# Minibinder design against a GNAT family N-acetyltransferase

A helix-borne tyrosine, offering both an aromatic face and a hydroxyl, is the most distinctive residue of this site on a GNAT family N-acetyltransferase. The binder is a helical miniprotein of 90 residues. All structures and binding outcomes here come from computation, and none has been measured.

Target sequence: MEWIFKSFDELTNEELYAVLKLRFEVFVIEQECLEIDPDDKDQKCMHLILEDDGKIIGCARILPPNLSYDEPSIGRIVLDKTYRGKGLGREIVQKCIDFIHNIMKIQKIRISGQAYLLDFYKSFGFVVTKGPYFEDKIPHYQMLLS

Starting binder: MTREEAEDKAYEIFNEIRMKLKDVLDAYADADRDEGVNAYLKSFDEGEEKLLKDLEASGAEDYDEIVRLVRSRFRRFKKQARSDFEFYWP

This is the structural model for those sequences.
Amino acid sequence: MEWIFKSFDELTNEELYAVLKLRFEVFVIEQECLEIDPDDKDQKCMHLILEDDGKIIGCARILPPNLSYDEPSIGRIVLDKTYRGKGLGREIVQKCIDFIHNIMKIQKIRISGQAYLLDFYKSFGFVVTKGPYFEDKIPHYQMLLS
Amino acid sequence: MTREEAEDKAYEIFNEIRMKLKDVLDAYADADRDEGVNAYLKSFDEGEEKLLKDLEASGAEDYDEIVRLVRSRFRRFKKQARSDFEFYWP
Repeated sequence: MEWIFKSFDELTNEELYAVLKLRFEVFVIEQECLEIDPDDKDQKCMHLILEDDGKIIGCARILPPNLSYDEPSIGRIVLDKTYRGKGLGREIVQKCIDFIHNIMKIQKIRISGQAYLLDFYKSFGFVVTKGPYFEDKIPHYQMLLS
Repeated sequence: MTREEAEDKAYEIFNEIRMKLKDVLDAYADADRDEGVNAYLKSFDEGEEKLLKDLEASGAEDYDEIVRLVRSRFRRFKKQARSDFEFYWP
């Protein structure tokens, strides 16, 4: 397996297509989240790509400071269905945190997440800073890693 | 019970069960993943049945339509719940 970080401009057409297809397959088809997934933030993000034997099987994006928050953020975390149950979800988050800390040289990371993931994010050291607030009847918290 | 009230109650059940995801993952950490996911999804089935019984007892005017709404929501909830369980499984 290969872990690759690329800015939007560094993505090939094939890589961008594969990332968007995977997000569509998971968020829209599997989870039935009927919303437009591309939100015009992808162009400003660093993209984490997880490859296995030339196939993109996971991805996430790192939002730079001053795009969604003063701090950088992480979102659009997805895995191919057949690669789940192997601890890769946790590893994706850790890889994004490490990139922000070690490459971008920024300590603070802010996220907004659904409340059911509170303990998952707390395990990385995130703490609640705001919430709960509801979007589409789902409670969310804003959290900060310092 | 109105359509809006039933939908709100469905989401309350969904959100309550989802808050227990970590507890279920931890409880089945040494067990088969399929056993854990089935236990997690069973909670959704139980919540759905409870809501449908409350709906029937309420004497709702649009009963059949609201039953279809509740079942549709829980079908989607269980798809999301399975995806979440599998994603966060250690």

That tyrosine is the target's Tyr116, which lies between helices 1 and 3 of the binder. Each mutant is built on and compared with the incumbent, the best design up to that point. All mutations are in the binder.

## Helices 1 and 3 across the site

Arg18Phe lowers predicted affinity sharply. In helix 1, Arg18 hydrogen-bonds to the target's Gln114 and Tyr116 and lies against the tyrosine. The mutant cannot be placed reliably on the target, so its contacts are unknown, but a rigid ring without hydrogen-bond donors probably suits this partly polar spot poorly.

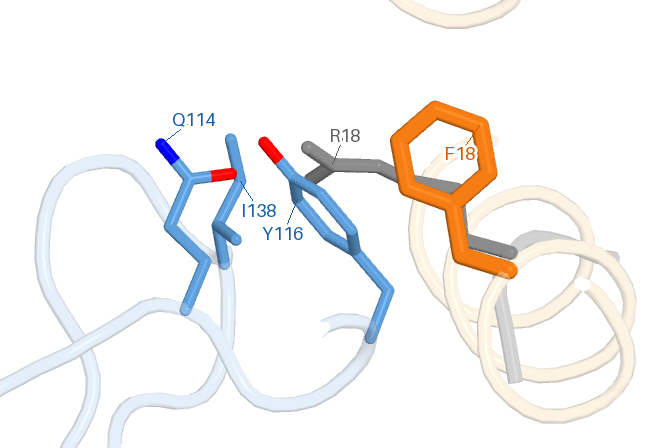
Arg18Phe near the target's Gln114, Tyr116 and Ile138, with the old side chain in gray, the new one in orange and target residues in blue. Here and below, any dashes link polar atoms that lie close in one sampled model; some don't hold up in repeat predictions, and the text doesn't count them.

With Glu86Asp, predicted affinity is essentially unchanged. The shorter helix 3 side chain no longer sits near the like charge of the target's Glu30, and contacts with target Arg84 and the Gly85 backbone persist. Any relief may be offset by hydrogen bonds lost from the binder's Arg18, Arg33 and Ser83. Glu86 stays.

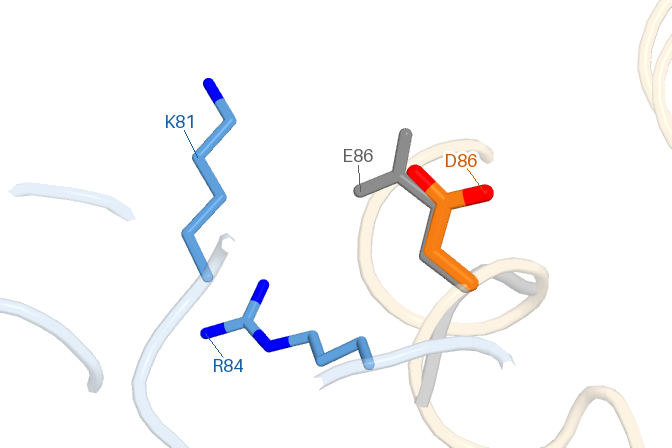
Glu86Asp beside the target's Lys81 and Arg84.

Predicted affinity decreases with Phe87Val. From helix 3, Phe87 reaches a hydrophobic patch formed by the target's Ile77, Val78, Leu79 and Gly89, whereas valine meets only target Arg84. The smaller side chain apparently leaves the patch unfilled.

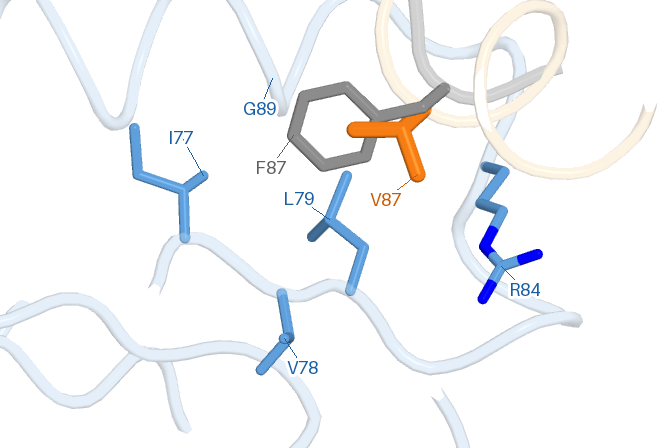
Phe87Val with the target's Ile77, Val78, Leu79, Arg84 and Gly89.

Arg18Val/Lys22Ile/Glu86Leu also has lower predicted affinity. Val18 still touches the target's Tyr116 but cannot form arginine's hydrogen bonds. Ile22 in helix 1 keeps the contact with target Asp119 without a complementary charge, and Leu86 keeps those with target Arg84 and Gly85. Losing polar groups is a plausible cost, though no single mutation can be blamed.

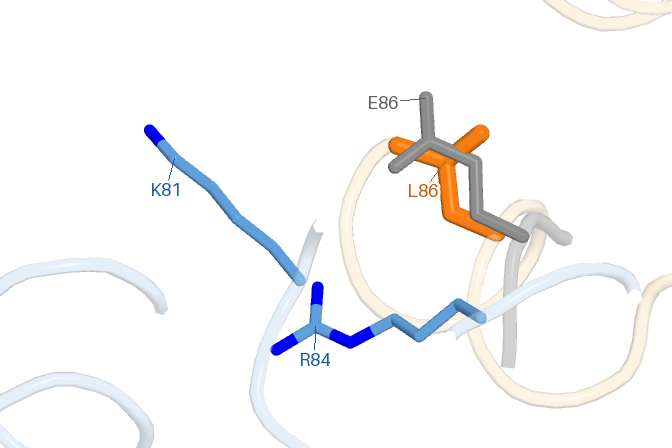
Glu86Leu beside the target's Lys81 and Arg84.

Asn15Arg brings a large decrease in predicted affinity. Asn15, in helix 1, hydrogen-bonds to the backbone of the target's Lys137 and rests against Pro139. The mutant has no dependable modelled placement, which suggests that a long, positive side chain fits badly this close to the target's backbone and lysine.

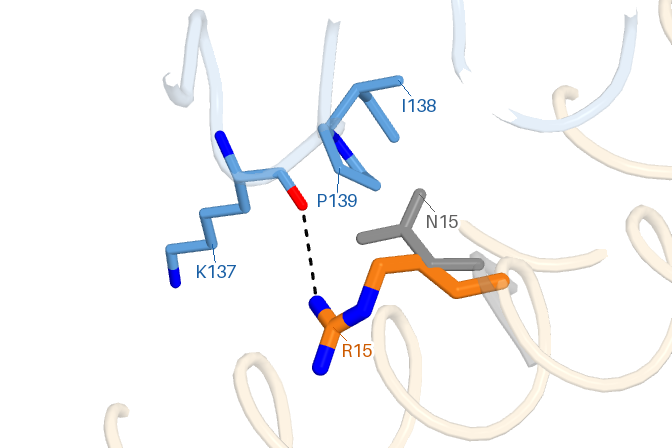
Asn15Arg near the target's Lys137, Ile138 and Pro139.

Arg75Lys/Lys79Arg/Tyr88Phe, all in helix 3, leaves predicted affinity about level. Neither residue at position 75 makes a lasting target contact, Arg79 preserves the salt bridge to the target's Glu32, and Phe88 covers target Leu117 and Phe120 as tyrosine does. These conservative swaps retain the main chemistry and are not carried forward.

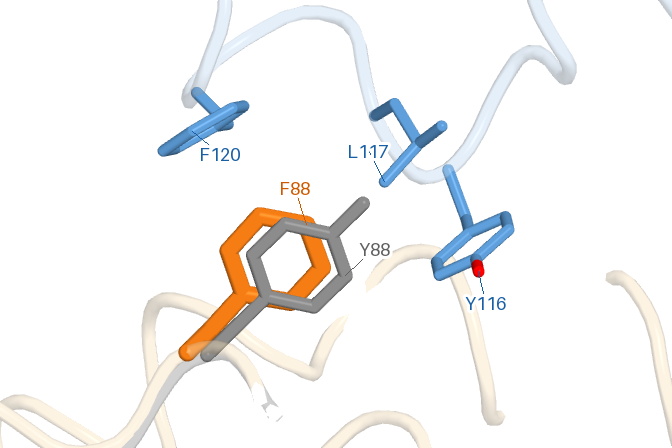
Tyr88Phe with the target's Tyr116, Leu117 and Phe120.

Lys9Arg makes no appreciable difference to predicted affinity. Neither side chain engages the target consistently from this helix 1 position, and the charge is the same. Lys9 remains.

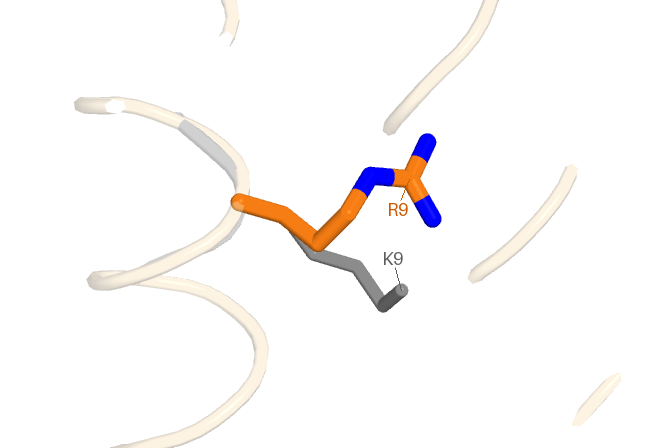
Lys9Arg, with no target residue near enough to be drawn.

For Lys79Asn/Ser83Tyr/Phe87Trp, predicted affinity is again about the same. Asn79 replaces the salt bridge to the target's Glu32 with a hydrogen bond. Tyr83 gives up serine's hydrogen bonds to target Glu30 and Gln31 and lies against Val26, Gln31 and Arg84, while Trp87 occupies the same patch as phenylalanine. Gains and losses may cancel, and the incumbent stands.

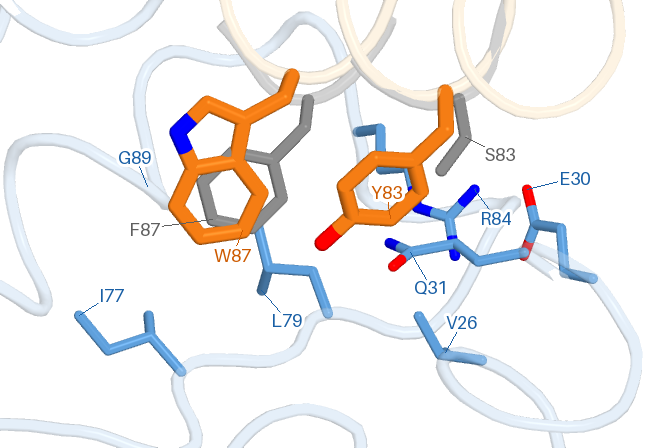
Phe87Trp and Ser83Tyr among the target's Val26, Glu30, Gln31, Ile77, Leu79, Arg84 and Gly89.

## The hydrophobic contacts and the glycine-rich loop

Predicted affinity is much lower for Phe14Arg/Lys22Gln/Pro90Arg. In the incumbent, Phe14 of helix 1 covers the target's Ile138, Lys22 meets target Asp119, and the terminal Pro90 grazes the target's Gly85–Lys86–Gly87 loop. The mutant's position is too uncertain to read contacts from. Putting a charge against Ile138 could be costly, but the other mutations may contribute.

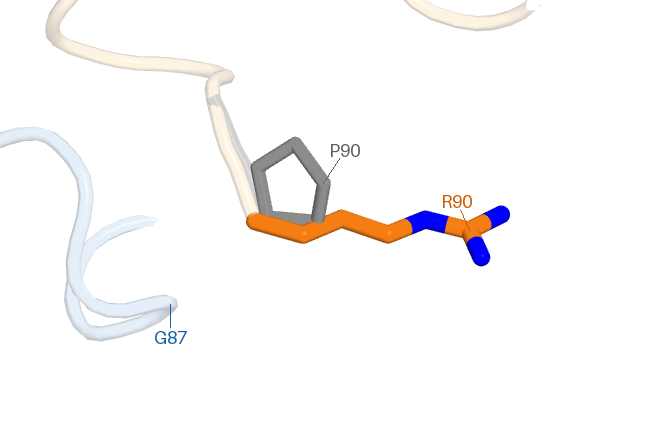
Pro90Arg near the target's Gly87.

Tyr88Leu increases predicted affinity. Leucine touches the same target residues as tyrosine, Leu117 and Phe120, while the binder loses Arg18's hydrogen bond to target Tyr116 and Phe87's contact with target Val78. The contacts do not explain the gain, though a smaller aliphatic side chain may settle better here. This mutant becomes the incumbent.

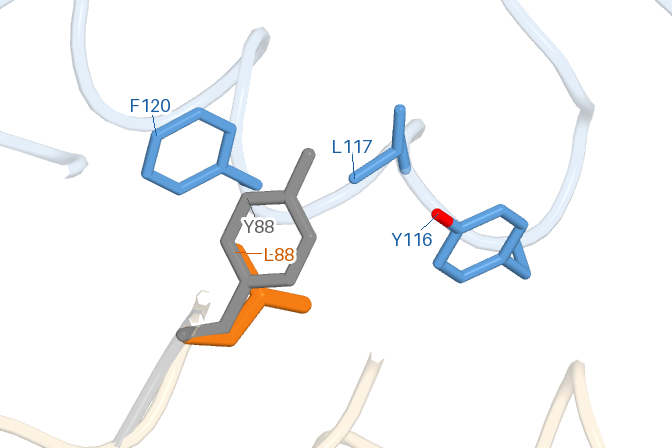
Tyr88Leu with the target's Tyr116, Leu117 and Phe120.

Predicted affinity is higher with Arg33Met, which is carried forward too. In helix 2, Arg33 hydrogen-bonds to the backbone of the target's Arg84, whereas methionine rests against target Gly85. The binder's Glu86 gains a salt bridge to target Arg84, and its Gln80 a hydrogen bond to the backbone of target Gln31. Removing a positive charge beside the target's arginine may ease repulsion and free Glu86 to pair with it.

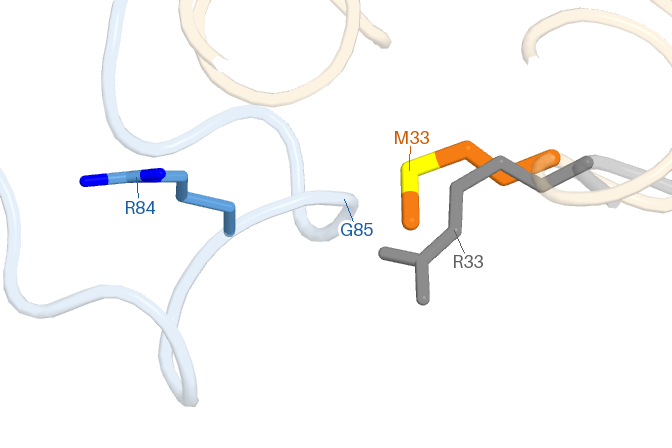
Arg33Met beside the target's Arg84 and Gly85.

## The target's Lys137–Pro139 stretch and the polar rim

With Asn15Lys/Leu21Met/Lys22Asn, predicted affinity decreases steeply. Lys15 keeps the hydrogen bond to the backbone of the target's Lys137 and adds contact with Ile138. Met21 stays against target Tyr116, and Asn22 hydrogen-bonds to target Asp119. However, the binder's Tyr11 loses contact with target Lys137 and Ile138. As with Asn15Arg, a long cation at position 15 may disturb this region, although it is not tested alone here.

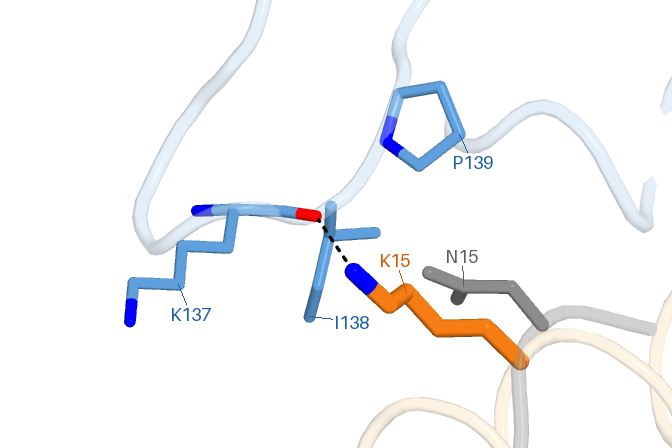
Asn15Lys near the target's Lys137, Ile138 and Pro139.

Predicted affinity holds steady with Ser83Ala. Alanine still touches the target's Gln31 but cannot hydrogen-bond to it, so the serine hydroxyl seems to contribute little. The incumbent keeps Ser83.

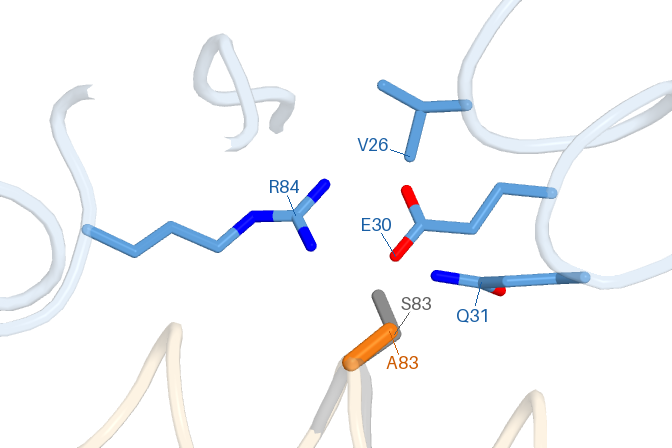
Ser83Ala among the target's Val26, Glu30, Gln31 and Arg84.

Phe14Leu/Trp89Ile/Pro90Leu lowers predicted affinity. Leu14 loses phenylalanine's contact with the target's Ile138. In the binder's tail, Trp89 lies against target Gly85 and makes a backbone hydrogen bond to target Gly87, but Ile89 only brushes that loop, as both residues at position 90 do. The binder's Met33 also leaves target Gly85. Removing the aromatic rings probably loosens both regions, though their shares cannot be separated.

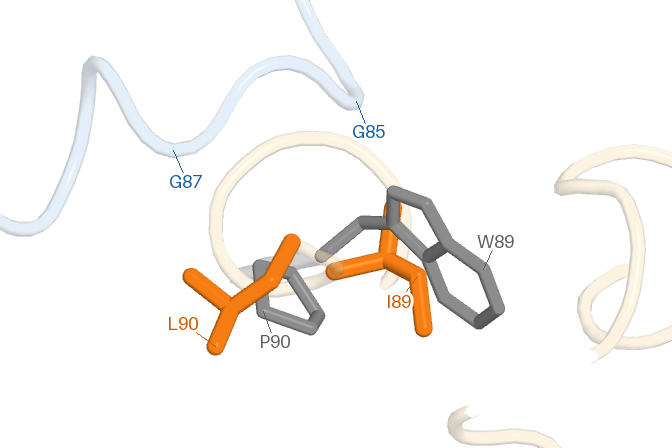
Trp89Ile and Pro90Leu near the target's Gly85 and Gly87.

Predicted affinity increases with Phe14Tyr/Leu21Ile/Ala60Ser, and all three mutations enter the incumbent. Tyr14 keeps a ring against the target's Ile138, Ile21 keeps the contact with target Tyr116, and loop position 60 has no persistent target contact before or after. The binder's Leu88 now reaches target Tyr116 as well. A closer fit around that tyrosine may explain the gain, but no one mutation can be credited.

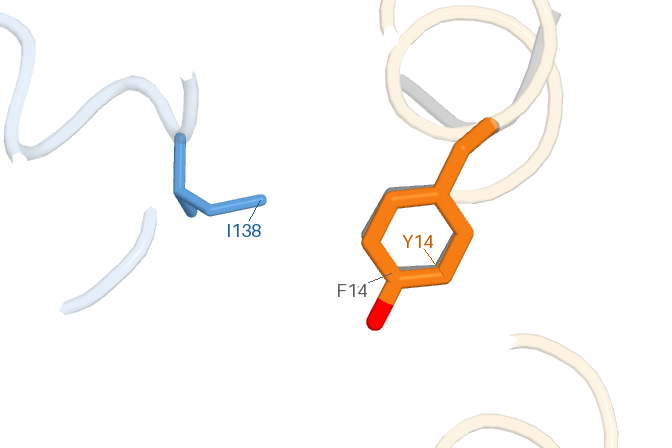
Phe14Tyr beside the target's Ile138.

Asp8Gln has little effect on predicted affinity. Asp8, in helix 1, forms a salt bridge with the target's Lys137, which glutamine only grazes. Water can compensate for an ion pair at the edge of an interface, which may be why the loss matters little. Asp8 is retained.

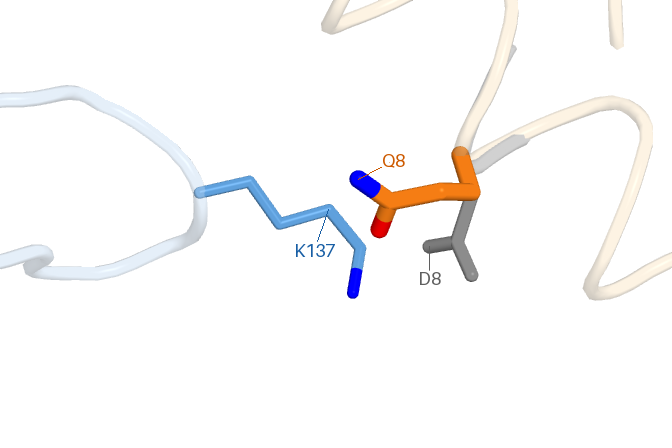
Asp8Gln beside the target's Lys137.

## The resulting complex

The best design overall carries Phe14Tyr/Leu21Ile/Arg33Met/Ala60Ser/Tyr88Leu. Its predicted affinity is much higher than that of the starting binder, and its interface is modelled with confidence.

Final binder: MTREEAEDKAYEIYNEIRMKIKDVLDAYADADMDEGVNAYLKSFDEGEEKLLKDLEASGSEDYDEIVRLVRSRFRRFKKQARSDFEFLWP

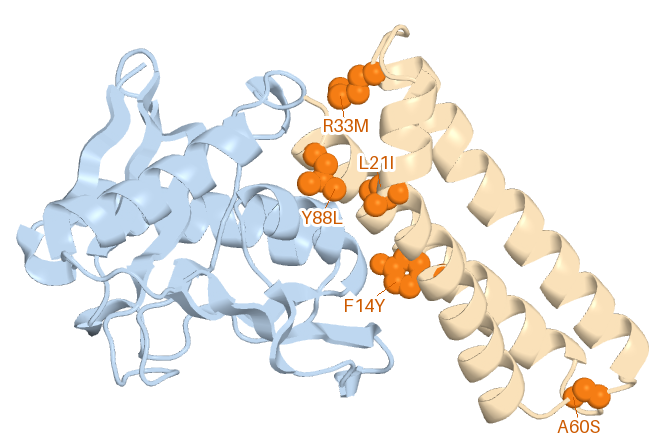
The whole final complex, with the target in pale blue, the binder in pale orange and side chains that differ from the start as orange spheres.

## What the target wants

Around the target's Tyr116, the predictions favor Arg18, which also hydrogen-bonds to target Gln114, and leucine over tyrosine at binder position 88, against target Leu117 and Phe120. The binder's Ile21 and hydrogen-bonding Asp84 complete that cluster, though neither is tested alone.

The target's Ile77–Leu79 patch appears to need a large aromatic at binder position 87. Along target Lys137–Pro139, the predictions favor the compact amide of Asn15 and, on evidence from combined mutations only, an aromatic at position 14. Beside target Arg84 and Gly85, neutral Met33 is preferred to arginine, and the better designs retain Trp89.

The changes to avoid, by these predictions, are long positive side chains at binder position 15, hydrophobic replacements for Arg18, a small residue at position 87 and probably a charge at position 14. Binder positions 8, 9, 79, 83 and 86 look more tolerant, as several of their polar contacts can be traded or dropped with little change in predicted affinity.